# Side-chain swaps in an antibody Fv against the probable cyclase otaY

The target is the probable cyclase otaY from Aspergillus carbonarius: MTTPTPTTLKHHATTILTTLVNDRQTAAIEHLLHPTITLKHNDLPAMSKSELIAFWPEVLAQSPHFRVQIRDVIAEGNKVWVYSRVEGRLGEGVMDDFHMMVFDEEGLVVRSTGVQRVVEGEM

The starting Fv, numbered sequentially along each chain, is: VH: QVQLVQSGAEVKKPGASVKVSCKASGYTFTNYLIHWVRQAPGQGLEWMGYIYPRDGSAKYNEKFRGKATMTSDTSASTAYMELSSLRSDDTAVYYCARDRDIYFYFAYWGQGTTVTVSS VL: DIVMTQSPSTLSASVGDRVTITCKASQDIPRFLAWYQQKPGKAPKLLISDASTLQSGVPSRFSGSGSGTEFTLTISSLQPDDFATYFCQQFLKFPLTFGQGTKLEIK

Predicted structure:
């Protein structure tokens, strides 16, 4: 098995985000998530894969207008940094969203760290 | 420091309405949901719903749909809950509470507002 | 709706005792559970989030454990300040639901 290229890892990272948010699905990207993945959001305790799968349908149910727009993506080694603009999370306004994803040698996400902030005055 | 201060106790007759206020301070009011939780005398806690101050949208526990109306005034950093067509079993303490980011548990509570409905 | 069932409903104990309160969920809620303490005439106070994460300012004699459908709150050595009513709450799914409460009384 060959190590995934930076271009492949960028594609995996952005596909995970757009599939979860814009396509409103979990199943199509579960195969991109390592079984031991940890998902960190701001200062909250890390979430496991099974917790994400249980939680995400409730996010979608509460956020009918939830959308993400990928703004920029940078890869270095096995890490990908995604800057995106987010709207409609639980009726929220526009947010800046930054995710750093760490991949294993098979191209699965083993760690994701996300930071979000509300964009004040741009509503 | 985050603070939620509620309006004072109310005594009402059946059929009346009441509007409880929850004034927030110490944080950006439009960034968080304000939830309402009721506690009848000697009973447990019941989640009633929330108001999102940023866009005025509300979500209700179906048990309270039509009974409660949740609103907010962003210029006053104040959330409101109005109870209509009051009955004796609406007698309770009503709390406002703020959630935590994307998780719906409550580190910050108002002091509670006692609403008494008696004939 | 996810039903949260606490046991026992009332617990009598003495200062210094170890106390355990159980909360059961009607369906799997991974670690999406919080514990609150409530004293008469006061609002609930958050003790534990995410089943086991102790909140800032909460004494270390409090601890939470469990995942899935069964959770426990433990007080390792009761103090006079701990006599109160305790509630669990699930935060996986709306409507948010609380356990019926456990009143901890002095023996």
């Amino acid at each position: 098995m060959t190590t995934p290229t930076p271009t492949t890892l960028k594609h995996h990272a952005t596909t995970i985000l757009t599939t979860l948010v814009n396509d409103r699905q979990t199943a199509a990207i579960e195969h991109l998530l390592h079984p031991t993945i940890t998902l960190k959001h701001n200062d909250l305790p890390a979430m496991s894969k099974s917790e994400l799968i249980a939680f995400w349908p409730e996010v979608l149910a509460q956020s009918p207008h939830f959308r993400v727009q990928i703004r920029d993506v940078i890869a270095e080694g096995n890490k990908v940094w995604v800057y995106s603009r987010v709207e409609g999370r639980l009726g929220e306004g526009v947010m800046d969203d930054f995710h750093m994803m760490v991949f294993d040698e098979e191209g699965l996400v083993v760690r994701s760290t996300g930071v979000q902030r509300v964009v004040e005055g741009e509503m | 420091q985050v603070q939620l201060v509620q309006s004072g106790a109310e005594v009402k007759k059946p059929g009346a309405s009441v509007k409880v206020s929850c004034k927030a301070s110490g944080y950006t009011f439009t960034n968080y949901l304000i939830h309402w939780v009721r506690q009848a005398p000697g009973q447990g806690l019941e989640w009633m719903g929330y108001i999102y101050p940023r866009d005025g949208s509300a979500k209700y526990n179906e048990k309270f749909r039509g009974k409660a109306t949740m609103t907010s005034d962003t210029s006053a950093s104040t959330a409101y809950m109005e109870l209509s067509s009051l009955r004796s079993d609406d007698t309770a303490v009503y709390y406002c509470a703020r959630d935590r980011d994307i998780y719906f548990y409550f580190a910050y509570w108002g002091q509670g507002t006692t609403v008494t409905v008696s004939s | 709706d996810i039903v949260m069932t606490q046991s026992p409903s009332t617990l009598s104990a003495s200062v210094g005792d170890r106390v355990t309160i159980t909360c059961k969920a009607s369906q799997d809620i991974p670690r999406f559970l919080a514990w609150y303490q409530q004293k008469p005439g006061k609002a609930p106070k958050l003790l534990i989030s995410d089943a086991s994460t102790l909140q800032s300012g909460v004494p270390s004699r409090f601890s939470g454990s469990g995942s899935g459908t069964e959770f426990t709150l433990t007080i390792s050595s009761l103090q006079p300040d701990d006599f109160a009513t305790y509630f669990c709450q699930q935060f996986l799914k709306f409507p948010l639901t609380f356990g019926q409460g456990t009143k901890l009384e002095i023996k």

All structures and binding effects described here are computed, and none has been measured.

## Heavy-chain CDR-H2 and accompanying sites

Round 1 tests heavy-chain Tyr52Asp, and the predicted effect on binding is unfavorable. The tyrosine ring rests against target Gly91, whereas the shorter aspartate only grazes Gly91 and Gln62. Glycine leaves the backbone exposed, and a flat ring probably covers that surface better than a small charged group.

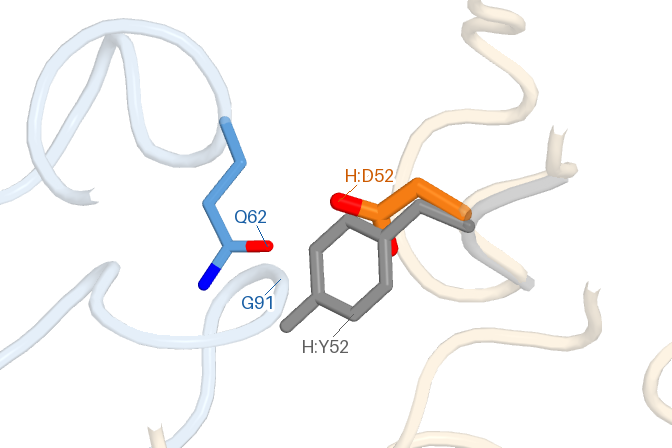
Heavy-chain Tyr52Asp near target Gln62 and Gly91, with the old binder overlaid on the new pose, the old side chain gray, the new one orange and the target blue. Throughout, dashed lines are the polar contacts of just the one model drawn; a bond that most other predictions lack is treated as absent in the text.

In round 2, heavy-chain Arg54Thr shifts predicted binding favorably and enters the running best. The arginine only brushes target Glu92, Gly93, Val118, Glu120 and Met123, and threonine makes no lasting contact. No new interaction explains the gain, though shedding a long, poorly anchored side chain may help.

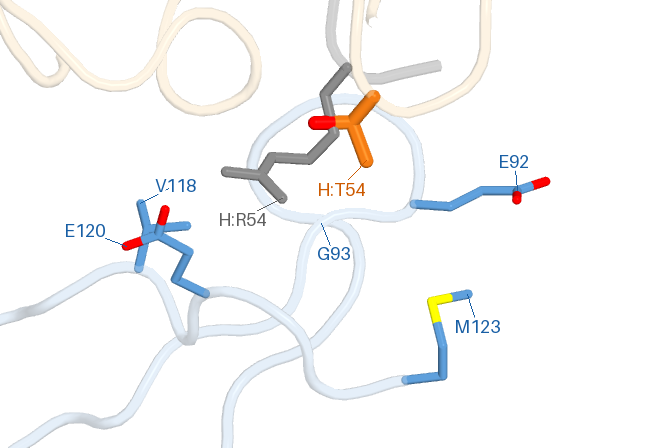
Heavy-chain Arg54Thr with target Glu92, Gly93, Val118, Glu120 and Met123.

Round 3 combines heavy-chain Tyr52Trp and Asp101Ser, which strongly disfavor modelled binding. Beforehand, Tyr52 lies against target Leu90 and Gly91, and Asp101 hydrogen-bonds to target His41 and Asn42. The variant cannot be placed reliably on the target, so it is unclear whether the larger ring, the missing carboxylate or both are responsible.

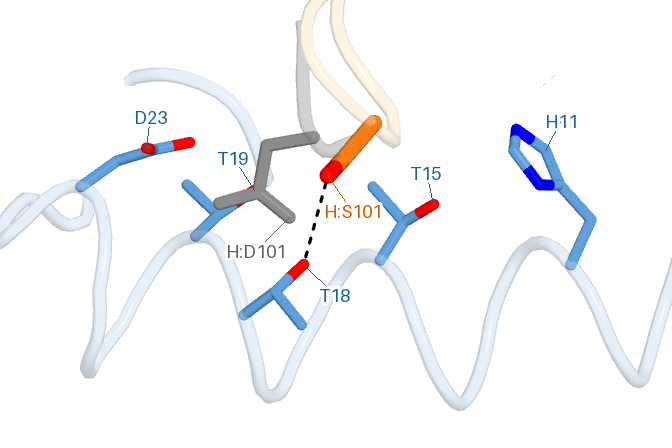
Heavy-chain Asp101Ser, with the old binder overlaid on the new pose and target His11, Thr15, Thr18, Thr19 and Asp23 drawn.

For heavy-chain Tyr52Asn with light-chain Lys93Arg, in round 4, the computed effect is unfavorable. Asn52 scarcely reaches target Leu90 and Gly91, and light-chain position 93 trades packing against target Glu58 for a hydrogen bond to the target Ala54 backbone. The swaps are not separated, but the loss of ring contact echoes round 1.

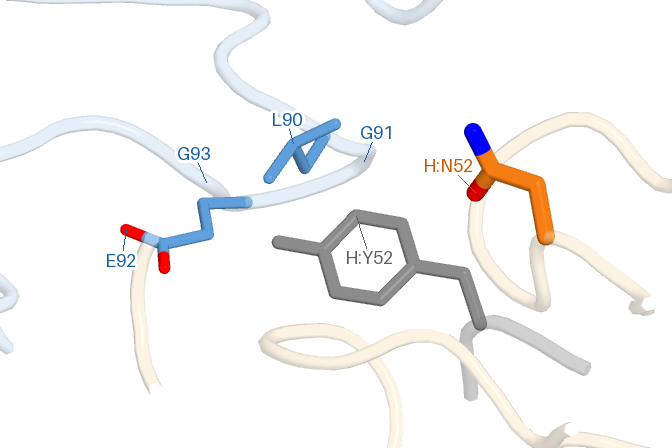
Heavy-chain Tyr52Asn beside target Leu90 through Gly93.

## The heavy-chain loops and light-chain position 30

Round 5 places heavy-chain Ile102Tyr and light-chain Pro30Phe in the running best, where they shift predicted binding favorably and are kept. Ile102 contacts target His41, Leu44 and Arg89, while Tyr102 lies against target Arg89 and Met95 and hydrogen-bonds to Arg89 through its own backbone. Phe30 extends the proline's contact with target Ala54 to Ser50 and Glu51 on the same helix. Either aromatic ring may contribute by covering more surface, and the gain comes even though heavy-chain Arg100 loses its salt bridge to target Asp43.

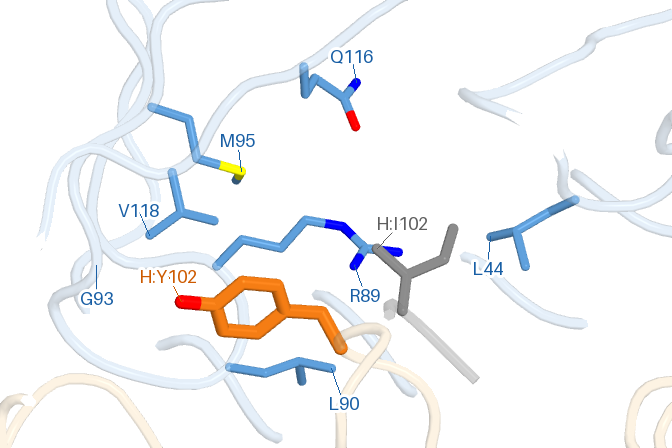
Heavy-chain Ile102Tyr among target residues including Leu44, Arg89 and Met95.

In round 6, heavy-chain Ser57Asp strongly disfavors predicted binding. Neither residue holds a contact with the target, so the cause is not evident locally. Elsewhere, heavy-chain Tyr50 loses its hydrogen bond to target Gln62 and heavy-chain Phe104 leaves target Leu90, which suggests an indirect effect of the added charge.

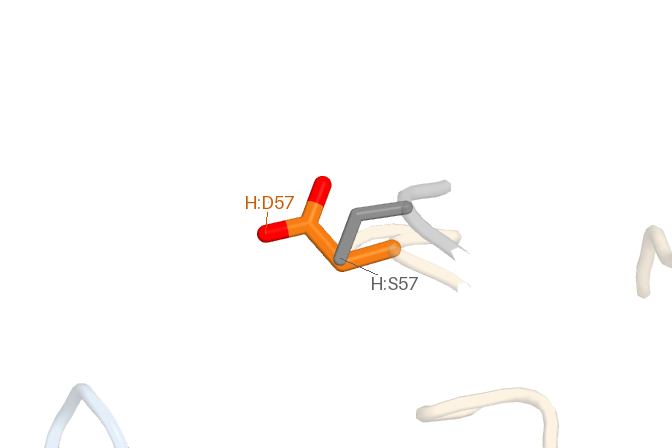
Heavy-chain Ser57Asp, with no target residue near enough to draw.

Round 7 tests heavy-chain Phe104Asn, and the modelled effect is about neutral, so the phenylalanine stays. Its packing against target Phe55, Glu58, Gln62 and Leu90 gives way to a hydrogen bond with Gln62. The pose shifts and heavy-chain Asn31 gains hydrogen bonds to the target Gly91 backbone, which may offset the lost hydrophobic contact.

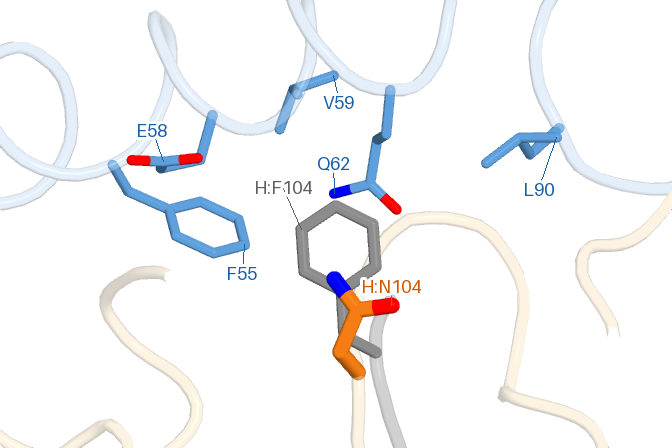
Heavy-chain Phe104Asn with target Phe55, Glu58, Val59, Gln62 and Leu90.

In round 8, heavy-chain Leu33Asp, Thr54Lys and Asp99Leu together shift computed binding favorably, and all are carried forward. In an altered pose, Asp33 keeps the contact with target Leu90 and adds a hydrogen bond to the Gly91 backbone. Leu99 settles against both of these target residues, where Asp99 has no stable partner, and Lys54 merely skims target Val94. A closer fit around the target's Leu90 loop is a plausible explanation, although no single swap can be credited.

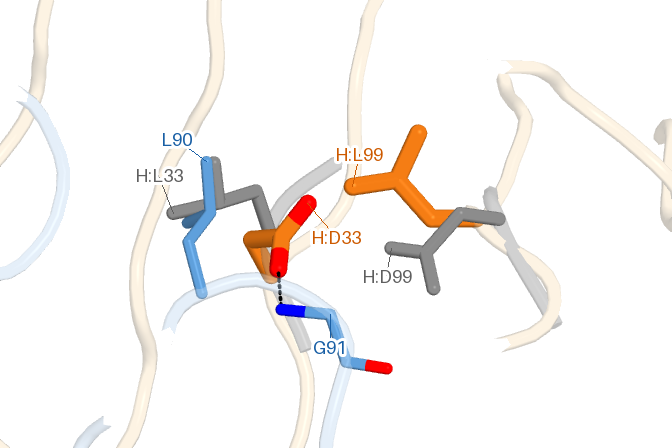
Heavy-chain Leu33Asp and Asp99Leu at target Leu90 and Gly91.

Round 9 pairs heavy-chain Thr28Ala with Tyr50Gln, which slightly disfavors predicted binding. Alanine gives up the threonine's contact with target Gly121. Gln50 preserves the hydrogen bond to target Gln62 but lacks the ring's packing on target Leu90. The small cost is consistent with losing some packing while keeping the polar link.

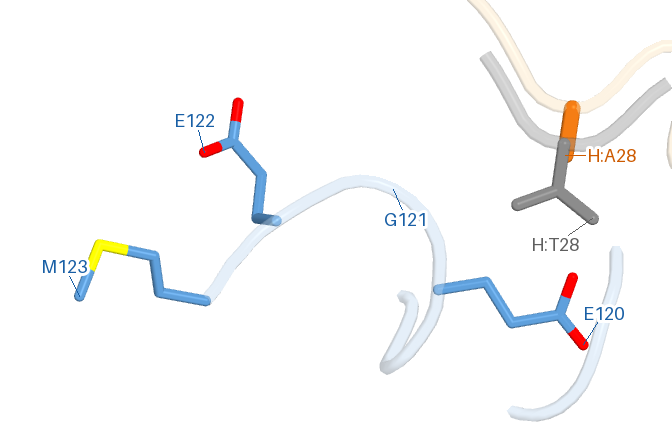
Heavy-chain Thr28Ala beside target Glu120 through Met123.

## The light-chain face and the heavy-chain loops beside it

For light-chain Phe94Arg, in round 10, the predicted effect is strongly unfavorable. Phe94 lies against target Glu58, Gln62 and Leu90, and its backbone hydrogen-bonds to Glu58. Arginine forms a salt bridge with Glu58 but engages neither of the other residues, and the pose moves. An exposed charge pair apparently cannot replace a ring that spans the target's helix and loop.

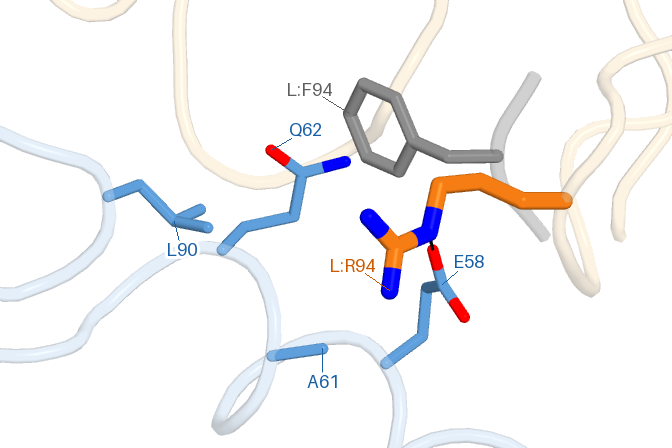
Light-chain Phe94Arg with target Glu58, Ala61, Gln62 and Leu90.

Round 11 introduces heavy-chain Tyr32Pro and Tyr102Glu, which leave modelled binding about where it was and are not kept. Proline loses most of the Tyr32 contact with target Gly91 through Gly93. Glu102, like the tyrosine, touches target His41, Leu44 and Arg89, and it adds hydrogen bonds to His41 and Asn42 and a salt bridge to Arg89. This partly polar site seems to suit a carboxylate, so a gain there may cancel a loss at position 32.

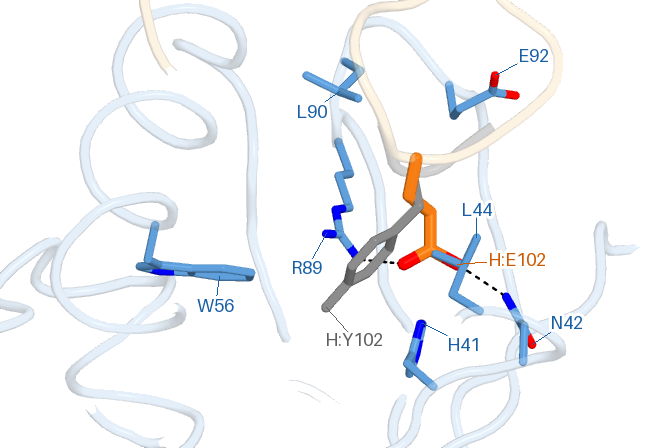
Heavy-chain Tyr102Glu among target residues including His41, Asn42, Leu44 and Arg89.

In round 12, heavy-chain Asp33Trp with light-chain Thr53Trp has a roughly neutral influence on predicted binding, and the running best is unchanged. Trp33 covers target Gln62, Leu90 and Gly91 but forfeits the aspartate's hydrogen bond to Gly91. Trp53 firms up a marginal contact with target Pro45. The added surface may only balance the lost polar contact.

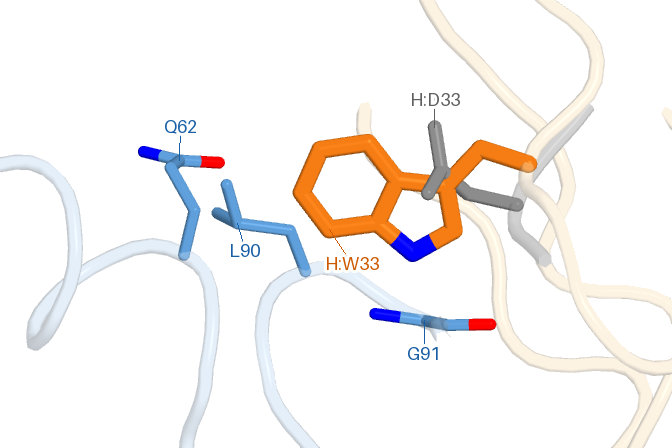
Heavy-chain Asp33Trp with target Gln62, Leu90 and Gly91.

Round 13 tests heavy-chain Tyr50Trp with light-chain Arg31Phe, and the computed effect is strongly unfavorable. Trp50 still hydrogen-bonds to target Gln62 but leaves target Leu90. Phe31 stays against target Glu51, without the arginine's salt bridge to it or its hydrogen bond to the target Ala46 backbone. A nonpolar ring is probably a poor partner for these oxygens, though either swap could carry the penalty.

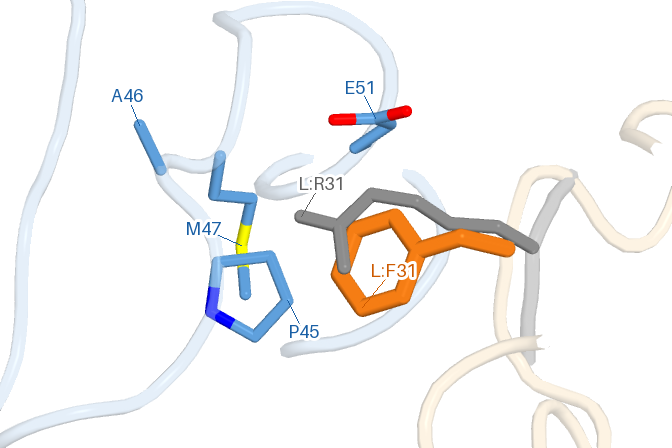
Light-chain Arg31Phe with target Pro45, Ala46, Met47 and Glu51.

In round 14, heavy-chain Thr28His with light-chain Phe30His and Arg31Ile shifts predicted binding sharply for the worse. The swaps replace the heavy-chain partner of target Gly121 and the light-chain partners of target Ala46, Ser50, Glu51 and Ala54. No dependable pose emerges to explain the result, although removal of light-chain Arg31 is shared with round 13.

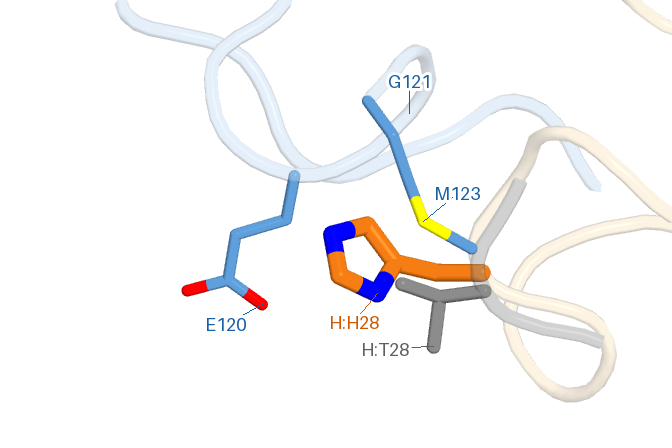
Heavy-chain Thr28His near target Glu120, Gly121 and Met123, with the old binder overlaid on the new pose.

## CDR-H3 and the first loop of each chain

Round 15 brings in heavy-chain Thr30Lys and Tyr105Met, which slightly favor modelled binding and join the running best. Neither new side chain holds a target contact, and of the old pair only Tyr105 grazes target Leu44. Light-chain Lys93 gains packing on target Glu58, while heavy-chain Asp101 comes close to the like-charged target Glu92. These mixed changes do not clearly explain the small gain.

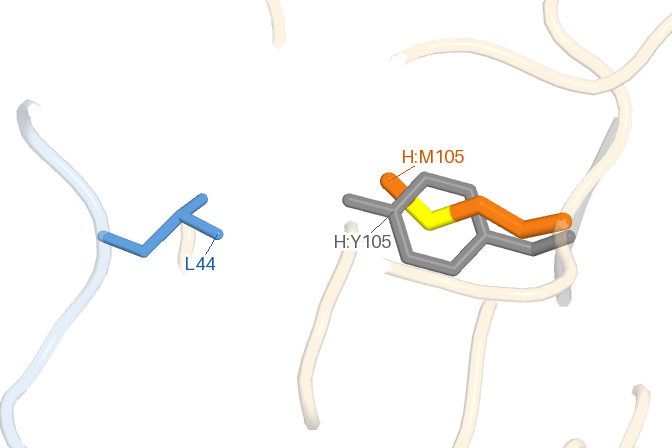
Heavy-chain Tyr105Met near target Leu44.

For heavy-chain Tyr32Thr with light-chain Phe32Val and Phe91Ile, in round 16, the predicted effect is strongly unfavorable. In the running best, heavy-chain Tyr32 covers target Gly91 through Gly93, light-chain Phe32 covers target Met47, Glu51 and Phe55, and light-chain Phe91 just reaches Phe55. Shrinking all these rings may weaken both sides of the interface, but the new pose is too uncertain to confirm it.

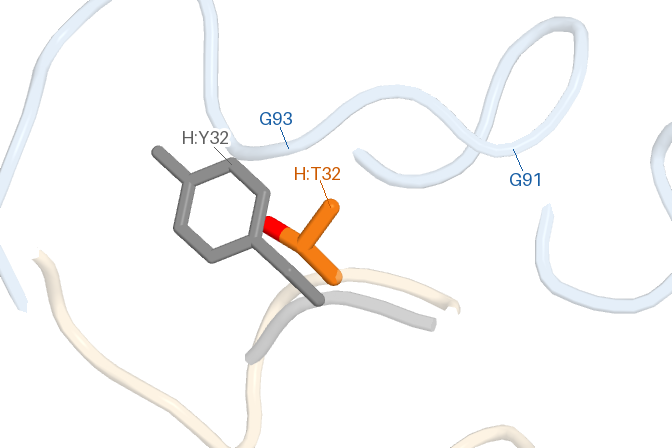
Heavy-chain Tyr32Thr near target Gly91 and Gly93, with the old binder overlaid on the new pose.

In round 17, heavy-chain Leu99Asp and Tyr102Phe cause a large unfavorable shift in computed binding. Leu99 ordinarily rests on target Leu90 and Gly91, and Tyr102 on target His41, Leu44, Met47, Phe55 and Arg89. The variant has no trustworthy pose. A penalty for putting a charge back beside target Leu90 would agree with round 8, but the missing tyrosine hydroxyl could also matter.

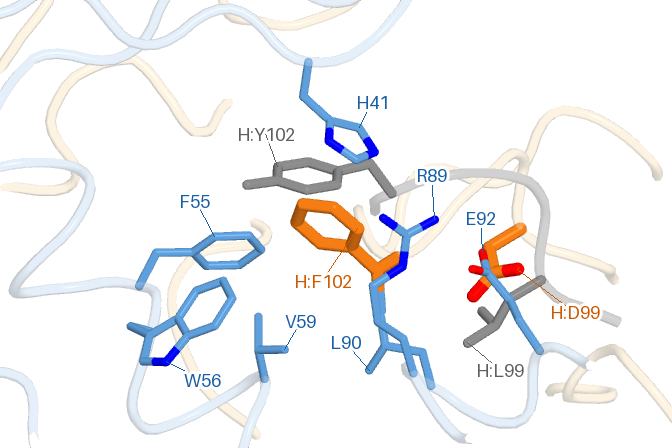
Heavy-chain Tyr102Phe and Leu99Asp among target residues including His41, Phe55, Arg89 and Leu90.

Round 18 combines heavy-chain Ser57Thr and Met105Tyr with light-chain Ile29Val, which have little net influence on predicted binding and are not retained. None of these positions engages the target, apart from a faint touch of Tyr105 on target Leu44. Tolerance of threonine at position 57 suggests that the cost in round 6 comes from the aspartate itself, perhaps its charge.

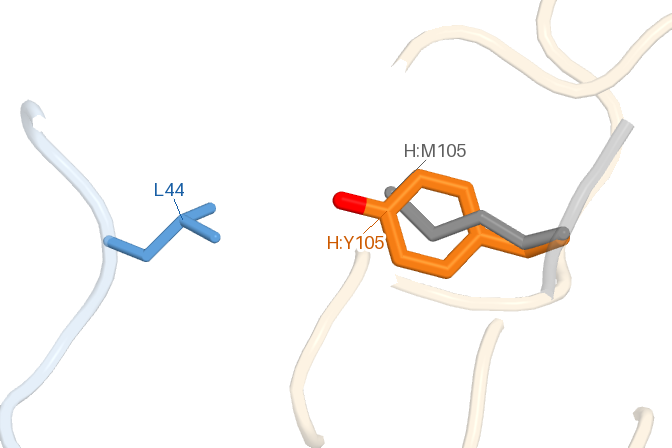
Heavy-chain Met105Tyr near target Leu44.

Round 19 tests heavy-chain Tyr27His with light-chain Phe30Arg, and the modelled effect is about neutral, leaving the running best in place. Position 27 remains marginal near target Met123. Arg30 keeps contact with target Glu51 and Ala54 but not Ser50. Light-chain Arg31 loses its salt bridge and hydrogen bond, so those links seem dispensable here, possibly because another positive charge now lies beside target Glu51.

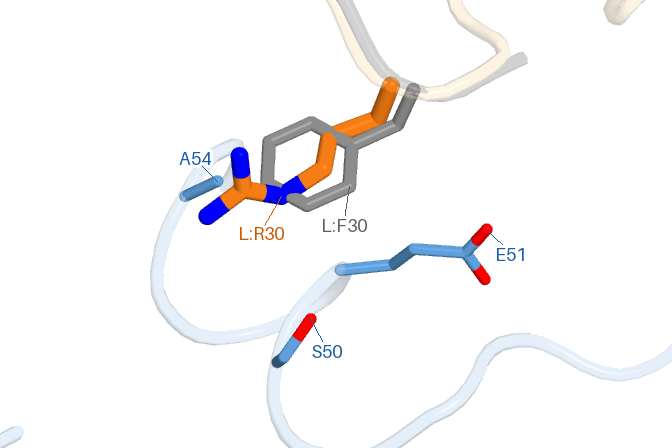
Light-chain Phe30Arg with target Ser50, Glu51 and Ala54.

## The whole interface

The overall best is the design from round 15, which is predicted to bind far better than the start and has a confidently modelled interface. It carries heavy-chain Thr30Lys, Leu33Asp, Arg54Lys, Asp99Leu, Ile102Tyr and Tyr105Met, together with light-chain Pro30Phe.

Its sequence is: VH: QVQLVQSGAEVKKPGASVKVSCKASGYTFKNYDIHWVRQAPGQGLEWMGYIYPKDGSAKYNEKFRGKATMTSDTSASTAYMELSSLRSDDTAVYYCARLRDYYFMFAYWGQGTTVTVSS VL: DIVMTQSPSTLSASVGDRVTITCKASQDIFRFLAWYQQKPGKAPKLLISDASTLQSGVPSRFSGSGSGTEFTLTISSLQPDDFATYFCQQFLKFPLTFGQGTKLEIK

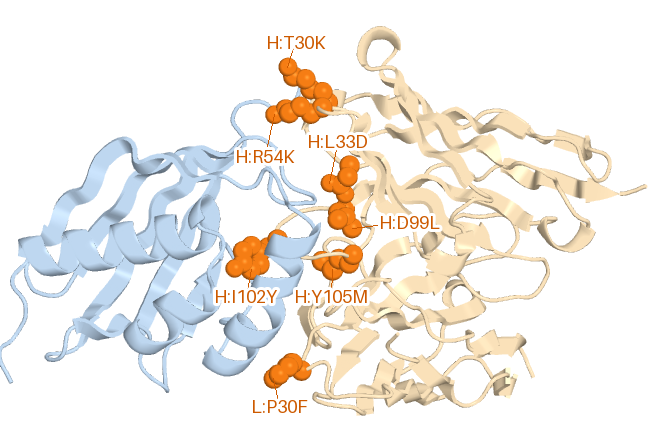
The final complex, with the target pale blue, the binder pale orange and side chains that differ from the start as orange spheres.

The predictions favor a binder that surrounds the target's Leu90 to Gly93 loop and covers the neighboring helix. At the loop, they favor leucine at heavy-chain position 99 alongside Asp33 and tyrosines at 32, 50 and 52, although much of this evidence comes from combined swaps. Light-chain Phe94, which links loop and helix, and heavy-chain Tyr52 each have support from a single swap.

Near target His41, Leu44 and Arg89, the favored heavy-chain residue is Tyr102, with glutamate a possible alternative. Heavy-chain Tyr103 and Phe104 and light-chain Phe32 supply rings around target Phe55, though position 104 also accepts asparagine. Beside target Glu51, the models prefer a large side chain at light-chain position 30 and an arginine at 31.

The changes to avoid, on these predictions, are aspartate at heavy-chain position 57, small polar residues at heavy-chain position 52, arginine at light-chain position 94, and probably nonpolar replacements for light-chain Arg31 or removal of several interface rings at once. Extra bulk is not enough, since no design with an added tryptophan improves predicted binding.